# Shaping a nanobody against a Streptomyces DUF4259 protein

The starting design is a 115-residue nanobody that sits on a largely helical patch of its target, a DUF4259 domain-containing protein from Streptomyces. All structures and binding effects described here are predictions, with no measurements behind them.

Target sequence: MRSSSRGRVHSPSLTTTPTTRETAMLSTAEILRRTAGAISFFGLHTGEQFAASDSDALDVCAAIYLVAESGMLPAEFKTDENVSLAIIGASAPAMAAIRTLSGSLITPAPYTEIAPGLEIPDYIEHVSHWATTKHMFADRPPAVSEVIGALHRAAQAADALTALPRQTERSAA

Starting nanobody: QLQLVESGGGLVQAGGSMRLSCAASRNIDNYIVGWHRQAPGKQRELVAKIFFDLTSYADSVKGRFTISRDNTKNTVYLQMNSLKVEDTAVYYCAAGPGYNNLQYWGQGTQVTVSS

The predicted pose of the binder on its target:
């Protein structure tokens, strides 16, 4: 039995084994790092839809989804943007990574009205638009290397947050 | 430096099977690993590649070849089934940490498929 690591509450007499699952959950940082590799592996798609029809290339959010969901690539990513948005939006681990990348960009996420008087941030649109469009002060969309670099920087930010003590989880009592 | 050593090549009759191995001198869990081949007088071509659980194959080998990995042995495999004479080539293992940089190459192993 390994001795407890620093910061672990000493438990009376019960032996615990670290949980290793057959489908281990990737951290947000690891999802972002592997997404950079997945884009290098498949290519970056910047056209319509979330995946290329004539190659293996993927939109950034589709690549995040693929990594977060253990390599599943829905066929709708090639053919149906609205269904694709719903699929990506339903993945909690994909959305955590997308929000983290969105928060690391120099522009803020746009807001979408979903009901009268109710707006929510559109993180998928933020990331996909950033990766595929020329912004006001540039001659071209980001290069593939710049997208990969942004994913690595977002992963570093996610690692830094995990390493900090959890201040908001202190007892409020 | 990362070193890659291919093995498993040789002579096989058409319709047969063969498994190639690529042993790495250190951990390659987060590397892209690919098998390439070069027939005499031809350009080197990608055959298959793997990154974690993601795989990709050249159209000419889909359904016949399978790439896999054993991270406990730092080894990547290419299982080749239903071999054809046109699969005759030197097969190279290559690895790198990302796009544009399969920067480590093995010396190659000859595969000869006879009719």
């Amino acid at each position: 039995m390994r001795s407890s690591s620093r910061g672990r509450v000493h438990s009376p007499s019960l032996t615990t084994t670290p949980t290793t699952r057959e489908t281990a959950m990737l951290s947000t940082a690891e999802i972002l790092r592997r997404t950079a590799g997945a884009i290098s592996f498949f290519g970056l798609h910047t056209g319509e839809q979330f995946a290329a029809s004539d190659s293996d290339a993927l939109d950034v959010c589709a690549a995040i989804y693929l990594v977060a969901e253990s390599g599943m690539l829905p066929a709708e990513f090639k053919t149906d943007e609205n269904v694709s948005l719903a699929i990506i939006g339903a993945s909690a681990p994909a959305m955590a990574a997308i929000r983290t990348l969105s928060g690391s960009l120099i522009t803020p996420a746009p807001y979408t009205e979903i009901a009268p008087g109710l707006e929510i941030p559109d993180y998928i649109e933020h990331v996909s638009h950033w990766a595929t469009t020329k912004h006001m002060f540039a001659d071209r969309p980001p290069a593939v290397s710049e997208v990969i670099g942004a994913l690595h920087r977002a992963a570093q930010a996610a690692d830094a947050l995990t390493a900090l003590p959890r201040q908001t989880e202190r007892s409020a009592a | 430096q990362l070193q890659l050593v291919e093995s498993g090549g040789g002579l096989v009759q058409a319709g047969g099977s063969m498994r190639l191995s690529c042993a790495a001198s250190r951990n390659i869990d987060n590397y892209i690993v690919g098998w390439h081949r070069q027939a005499p007088g031809k350009q080197r071509e990608l055959v298959a590649k793997i990154f974690f659980d993601l795989t990709s194959y050249a159209d000419s080998v889909k359904g016949r070849f399978t790439i896999s990995r054993d991270n406990t042995k730092n080894t990547v495999y290419l299982q080749m089934n239903s071999l054809k004479v046109e699969d005759t080539a030197v097969y190279y293992c290559a690895a790198g940490p990302g796009y544009n940089n399969l920067q480590y190459w093995g010396q190659g192993t000859q595969v000869t498929v006879s009719s």

Residues are numbered sequentially along each chain, without an antibody numbering scheme. In the binder's CDR2 loop, F51 lies across target R34, G37, A38 and F41, while F52 leans on target R34. Binder L54 meets target F41, F42 and L66. Binder K49 and S56, along with I32 of CDR1, also rest against target F41, and K49 hydrogen-bonds to its backbone. In CDR3, the backbone of Y99 hydrogen-bonds to target S40.

Each design makes substitutions in the best nanobody so far, the incumbent, and is compared with it.

## Design 1

Problem: What does S56D do in CDR2?

Solution: It is predicted to be very harmful, and the starting design stays. Serine touches target F41, whereas the aspartate variant has no reliable pose. A negative charge may be poorly tolerated beside that ring and near the target's own D56.

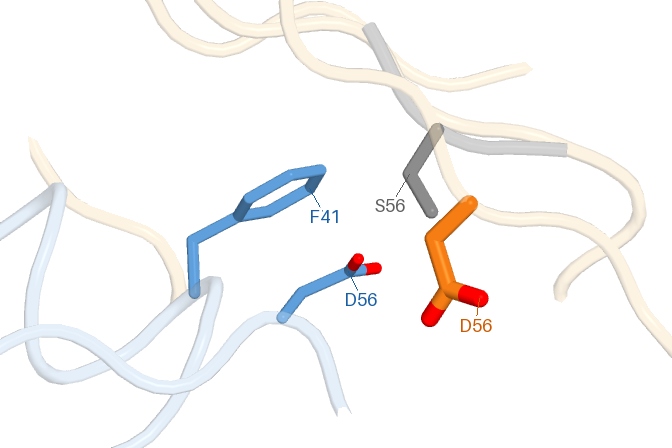
S56D near target F41 and D56, with the old side chain gray, the new one orange and target residues blue. The close-ups each come from a single predicted structure, whose polar contacts are dashed; the text counts only contacts that most of the models share.

## Design 2

Problem: How does the CDR2 pair F51Y/S56I fare?

Solution: The pair is predicted to be helpful and gives a new incumbent. Binder Y51 keeps phenylalanine's contacts and adds a hydrogen bond to the backbone of target R34. Binder I56 extends beyond target F41 to target F42 and D56. The nanobody shifts, and its Y99 loses the bond to target S40. Both the added hydroxyl and the larger nonpolar side chain could contribute, but their effects cannot be separated.

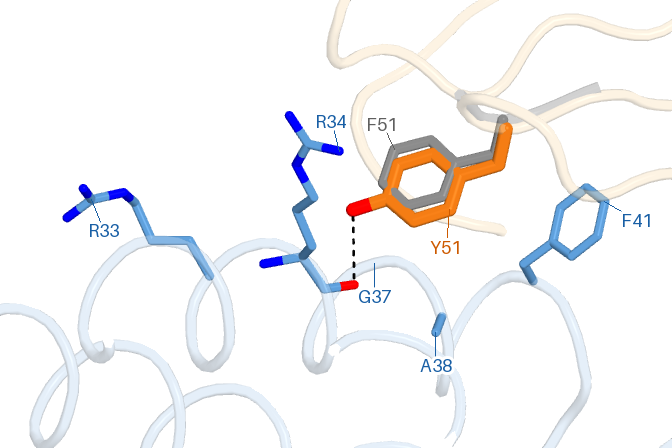
F51Y beside target R33, R34, G37, A38 and F41.

## Design 3

Problem: What follows from L54R/G98D, in CDR2 and CDR3?

Solution: The predicted effect is severely harmful, so neither is kept. Leucine had fitted against target F41, F42 and L66, and glycine had only grazed target S40; now no dependable pose emerges. Charged arginine plausibly suits that hydrophobic patch badly, though aspartate could also crowd or restrict CDR3.

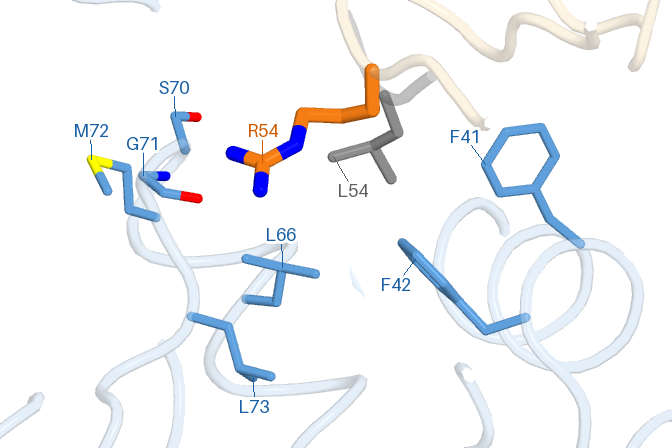
L54R overlaid on the incumbent's pose, near target F41, F42, L66 and S70.

## Design 4

Problem: How does K49M affect the CDR2 interface?

Solution: It is predicted to be very harmful, and lysine stays. Methionine still touches target F41 but loses the hydrogen bond to its backbone. The pose moves, and binder I32 parts from target S40. Methionine resembles lysine's nonpolar stem without its amine, suggesting that the hydrogen bond helps hold the binder in place.

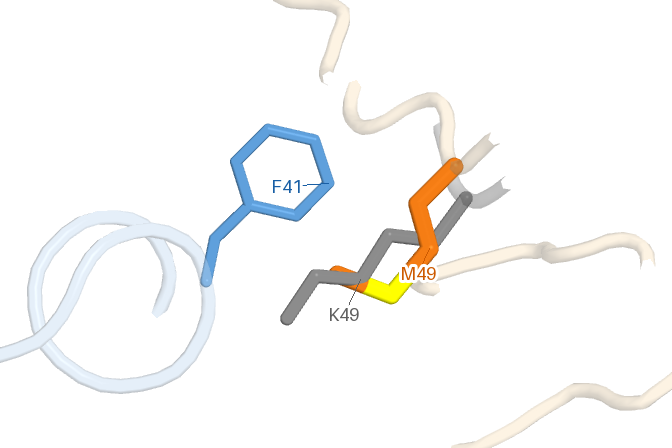
K49M beside target F41.

## Design 5

Problem: What happens with Y51E in CDR2?

Solution: Glutamate is predicted to be highly harmful and is discarded. Tyrosine covers target R34, G37, A38 and F41, but the variant cannot be placed with confidence. Small glycine and alanine residues leave a shallow helical surface, which probably suits a flat ring better than a flexible, charged chain.

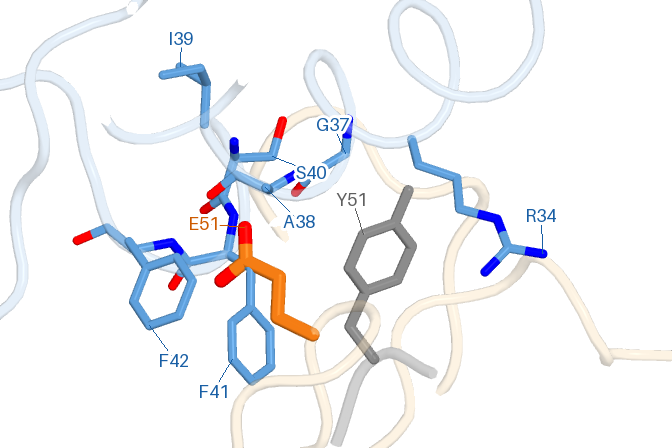
Y51E overlaid on the incumbent's pose, near target R34, G37, A38 and F41.

## Design 6

Problem: What is the effect of I32W in CDR1?

Solution: It is predicted to be very harmful, leaving the incumbent in place. Isoleucine nestles against target S40 and F41; with tryptophan, no convincing complex is found. Its rigid double ring may be too bulky for this spot.

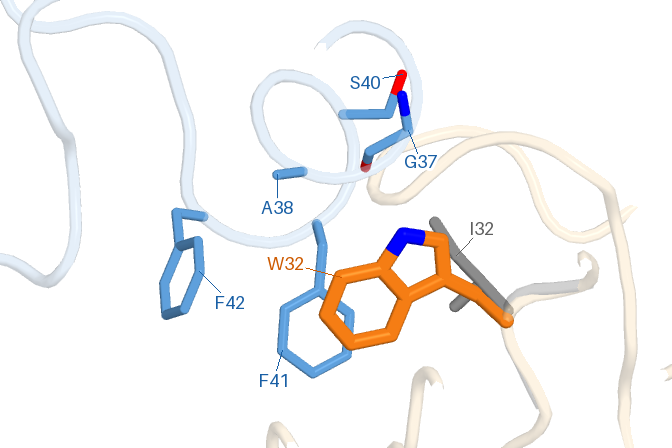
I32W overlaid on the incumbent's pose, near target G37, S40 and F41.

## Design 7

Problem: How do I32F/Y51N act together across CDR1 and CDR2?

Solution: Together they are predicted to be strongly harmful, and both are dropped. Isoleucine had met target S40 and F41, and tyrosine the helix around target G37; the variant's placement is uncertain. Short, polar asparagine probably cannot replace the ring's packing, but phenylalanine's share in the result is unknown.

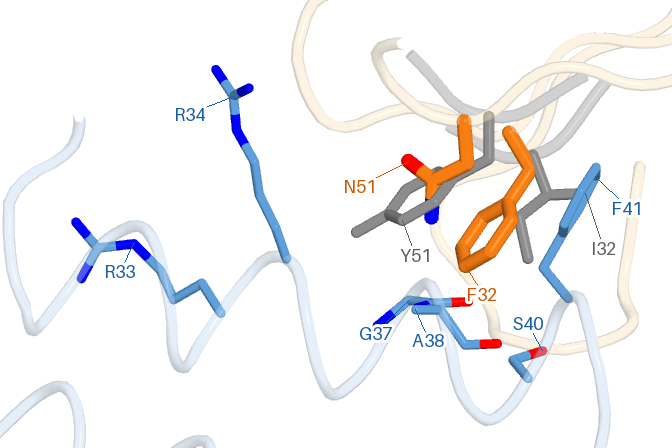
I32F/Y51N with target R34, G37, A38, S40 and F41.

## Design 8

Problem: What comes of exchanging isomers in CDR2 with I50L/L54I?

Solution: The exchange is predicted to be very harmful and is not adopted. Binder position 50 still only brushes target F41, and position 54 still meets target F41, F42 and L66, although the pose changes. These contacts do not explain the loss. Altered branching at either position might disturb the loop's fit.

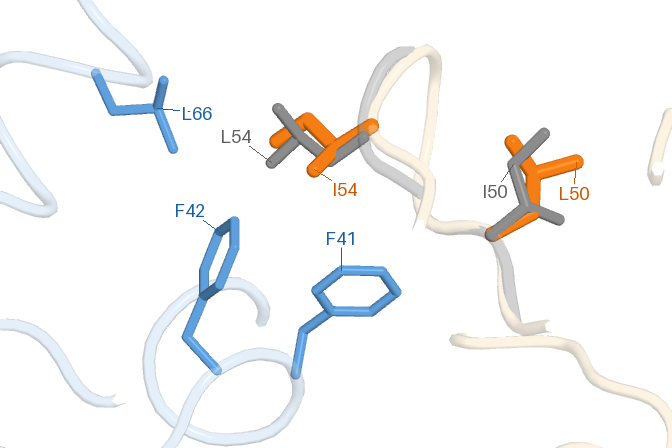
I50L/L54I with target F41, F42 and L66.

## Design 9

Problem: How does the binder respond to I32P in CDR1?

Solution: Proline is predicted to be severely harmful, so isoleucine remains. Contact with target F41 survives at this position, but contact with target S40 does not. The nanobody also repositions, taking its L54 off target F41. Proline's constrained backbone may reshape CDR1, with consequences that reach CDR2.

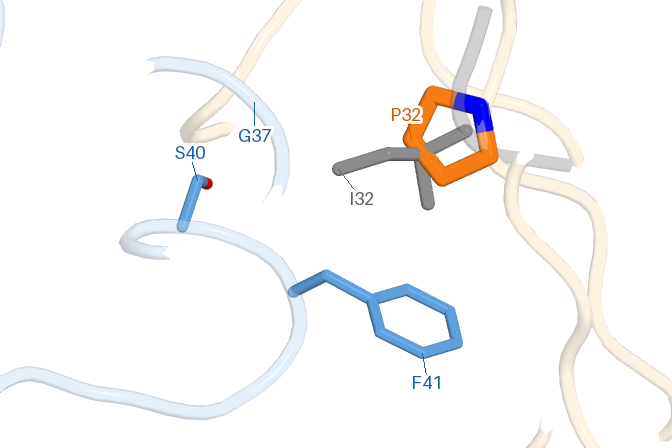
I32P beside target G37, S40 and F41.

## Design 10

Problem: What does K49V/I50Y do at the start of CDR2?

Solution: This pair is predicted to be very harmful and is set aside. Lysine had bonded to the backbone of target F41, which isoleucine scarcely touched; the variant lacks a trustworthy pose. Valine's side chain cannot supply that bond, a likely cost given K49M, and tyrosine may add crowding.

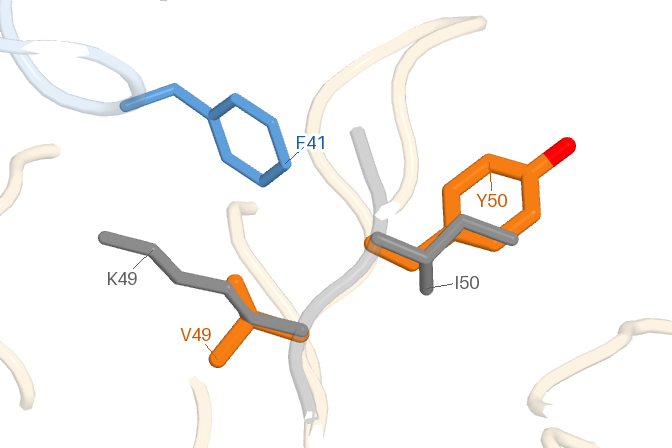
K49V/I50Y overlaid on the incumbent's pose, beside target F41.

## Design 11

Problem: How does Y51Q, placing a neutral amide in CDR2, perform?

Solution: It is predicted to be highly harmful, and tyrosine is retained. The ring's packing and its bond to target R34 give way to an unresolved pose. Since glutamine is uncharged and can donate hydrogen bonds, the missing ring is the likelier common problem here and in Y51E.

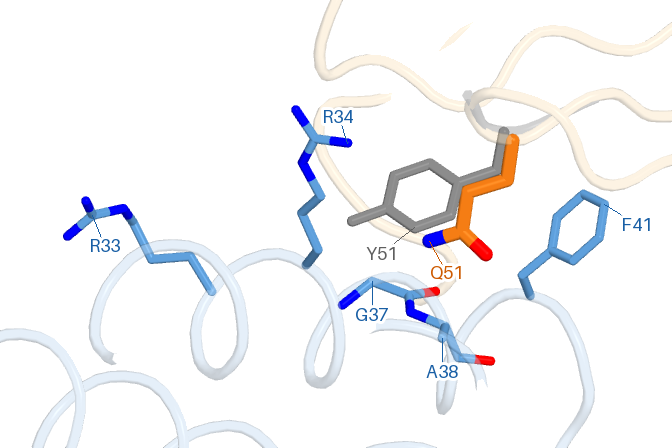
Y51Q overlaid on the incumbent's pose, near target R34, G37, A38 and F41.

## Design 12

Problem: What results from L54K/I56D in CDR2?

Solution: The combination is predicted to be very harmful, and the incumbent stands. Both original side chains lie against target F41 and F42, whereas the charged pair yields no credible arrangement. Burying charges on those rings is probably costly, consistent with S56D, although lysine's own effect is not isolated.

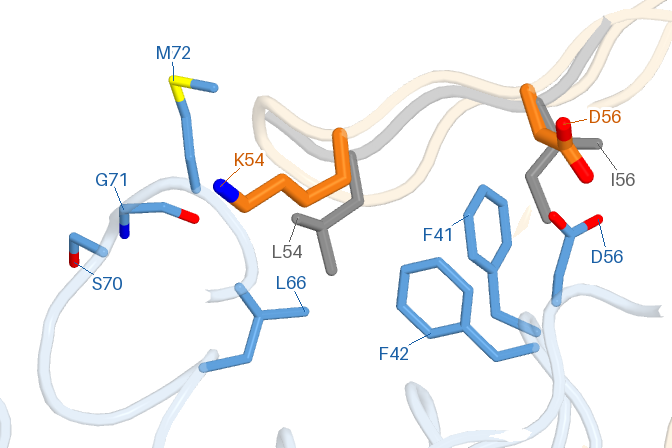
L54K/I56D overlaid on the incumbent's pose, near target F41, F42, D56 and L66.

## Design 13

Problem: What is the effect of Y99I in CDR3?

Solution: It is predicted to be harmless but offers no gain, so it is not carried forward. Either side chain only skims target S40, and binder I32 loses its contact with that serine at no evident cost. The tyrosine ring appears to contribute little here.

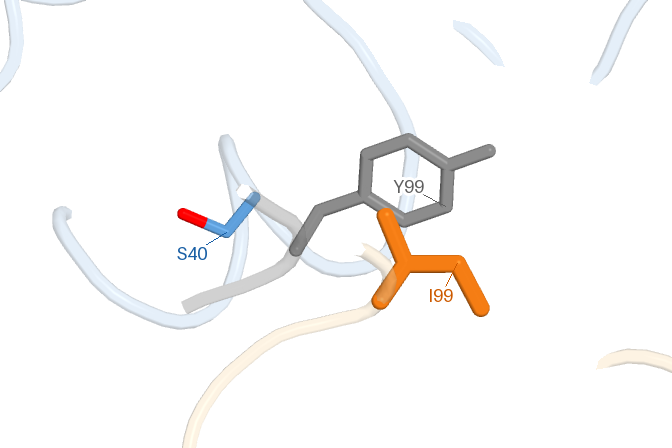
Y99I near target S40.

## Design 14

Problem: What happens when CDR3 receives N101P?

Solution: Proline is predicted to be helpful, and this design becomes the incumbent. Neither residue makes a lasting contact with the target, so direct interactions do not explain the gain. Proline may restrict CDR3 to a favorable shape.

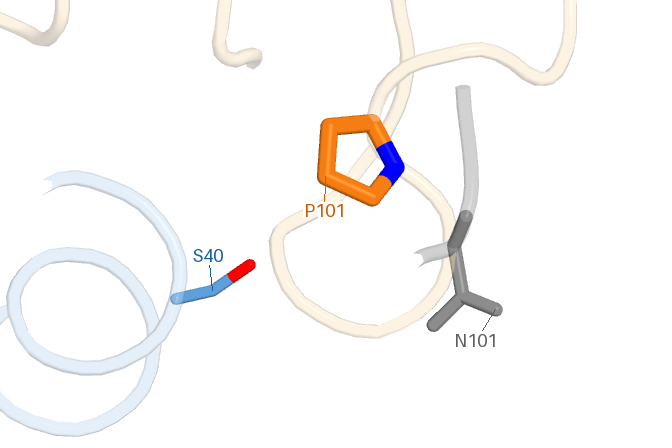
N101P with target S40.

## Design 15

Problem: How does I32Y fare in CDR1?

Solution: Tyrosine is predicted to be harmless, roughly matching the incumbent, which keeps isoleucine. It preserves packing against target S40 and F41 and adds hydrogen bonds to the backbones of target G37 and F41. However, binder G98 loses the backbone hydrogen bond it makes to target S40 in the current incumbent. The gains and the loss may cancel.

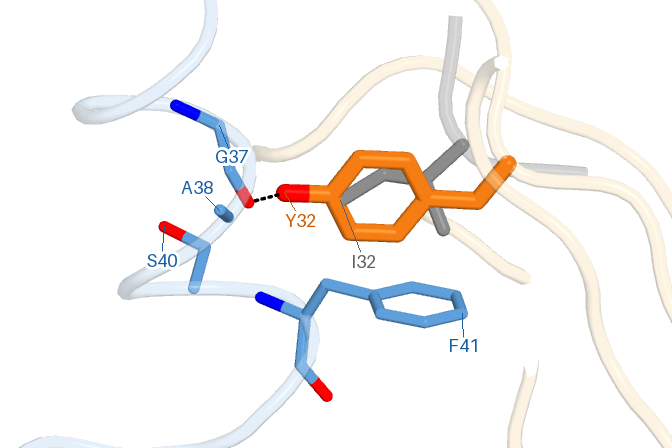
I32Y beside target G37, A38, S40 and F41.

## Design 16

Problem: What does Y51D/T55E do in CDR2?

Solution: The predicted effect is strongly harmful, and neither substitution is kept. Tyrosine had spanned the target helix, while threonine had hardly reached target F41; the variant has no well-defined placement. Losing the ring could suffice, judging from Y51E and Y51Q, but the added glutamate may also matter.

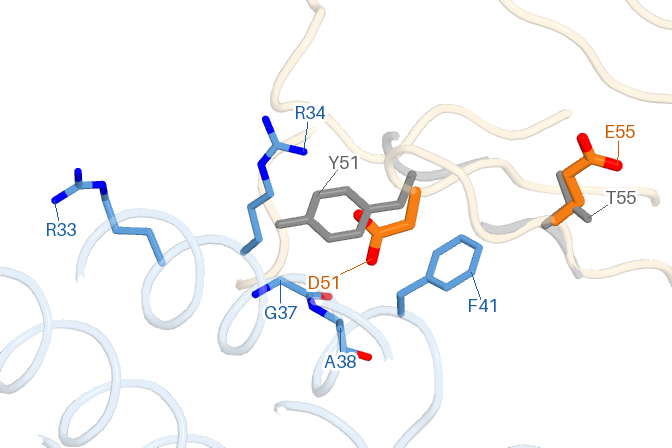
Y51D/T55E overlaid on the incumbent's pose, near target R34, G37, A38 and F41.

## Design 17

Problem: What follows from G98A in CDR3?

Solution: Alanine is predicted to be helpful and joins the incumbent. It keeps glycine's backbone hydrogen bond to target S40 and gains contact with target A36. The methyl group probably fills a small space against the helix, and may also steady the loop.

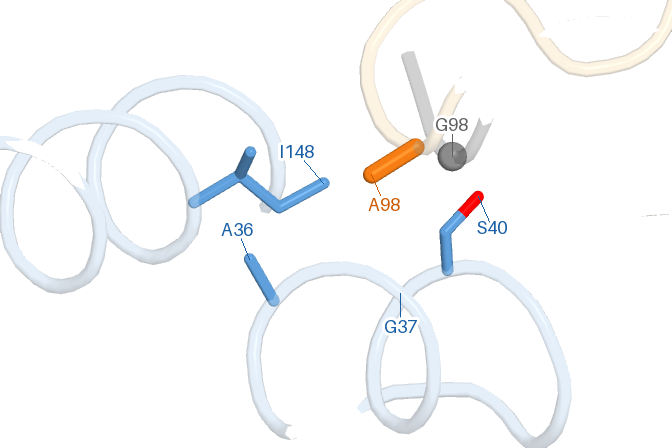
G98A beside target A36, G37, S40 and I148.

## What this target wants from a binder

The best design carries F51Y/S56I/G98A/N101P. It is predicted to be far better than the start, with a confidently modelled interface.

Final nanobody: QLQLVESGGGLVQAGGSMRLSCAASRNIDNYIVGWHRQAPGKQRELVAKIYFDLTIYADSVKGRFTISRDNTKNTVYLQMNSLKVEDTAVYYCAAGPAYNPLQYWGQGTQVTVSS

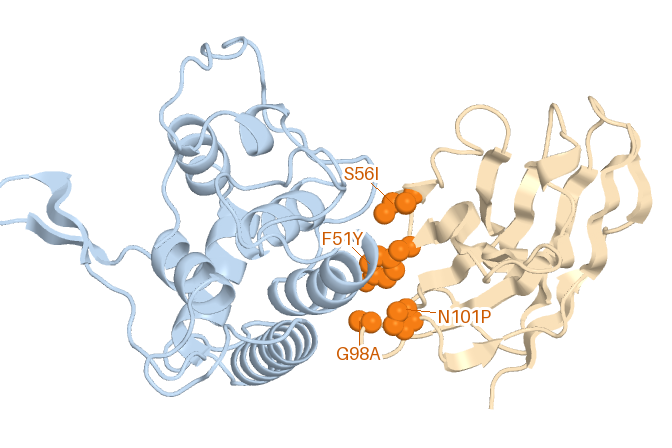
The final complex, with the target pale blue, the binder pale orange and the side chains that differ from the start as orange spheres.

The predictions favor a nonpolar cover over target F41, F42 and L66, supported by hydrogen bonds to the target backbone. CDR2 supplies most of it. Binder position 51 favors an aromatic ring over target G37 and A38, with tyrosine also bonding to target R34, where binder F52 rests. Binder position 49 favors lysine, which bonds to the backbone of target F41. Leucine at binder position 54 and isoleucine at 56 complete the hydrophobic surface.

Elsewhere in the binder, the predictions favor isoleucine or tyrosine at position 32, alanine at 98 and proline at 101, while position 99 accepts tyrosine or isoleucine. They disfavor acids or amides at 51, removal of the amine at 49, aspartate at 56, and tryptophan or proline at 32. Replacing binder L54, whether with a charged residue or with isoleucine, also looks risky, although that evidence comes only from paired substitutions.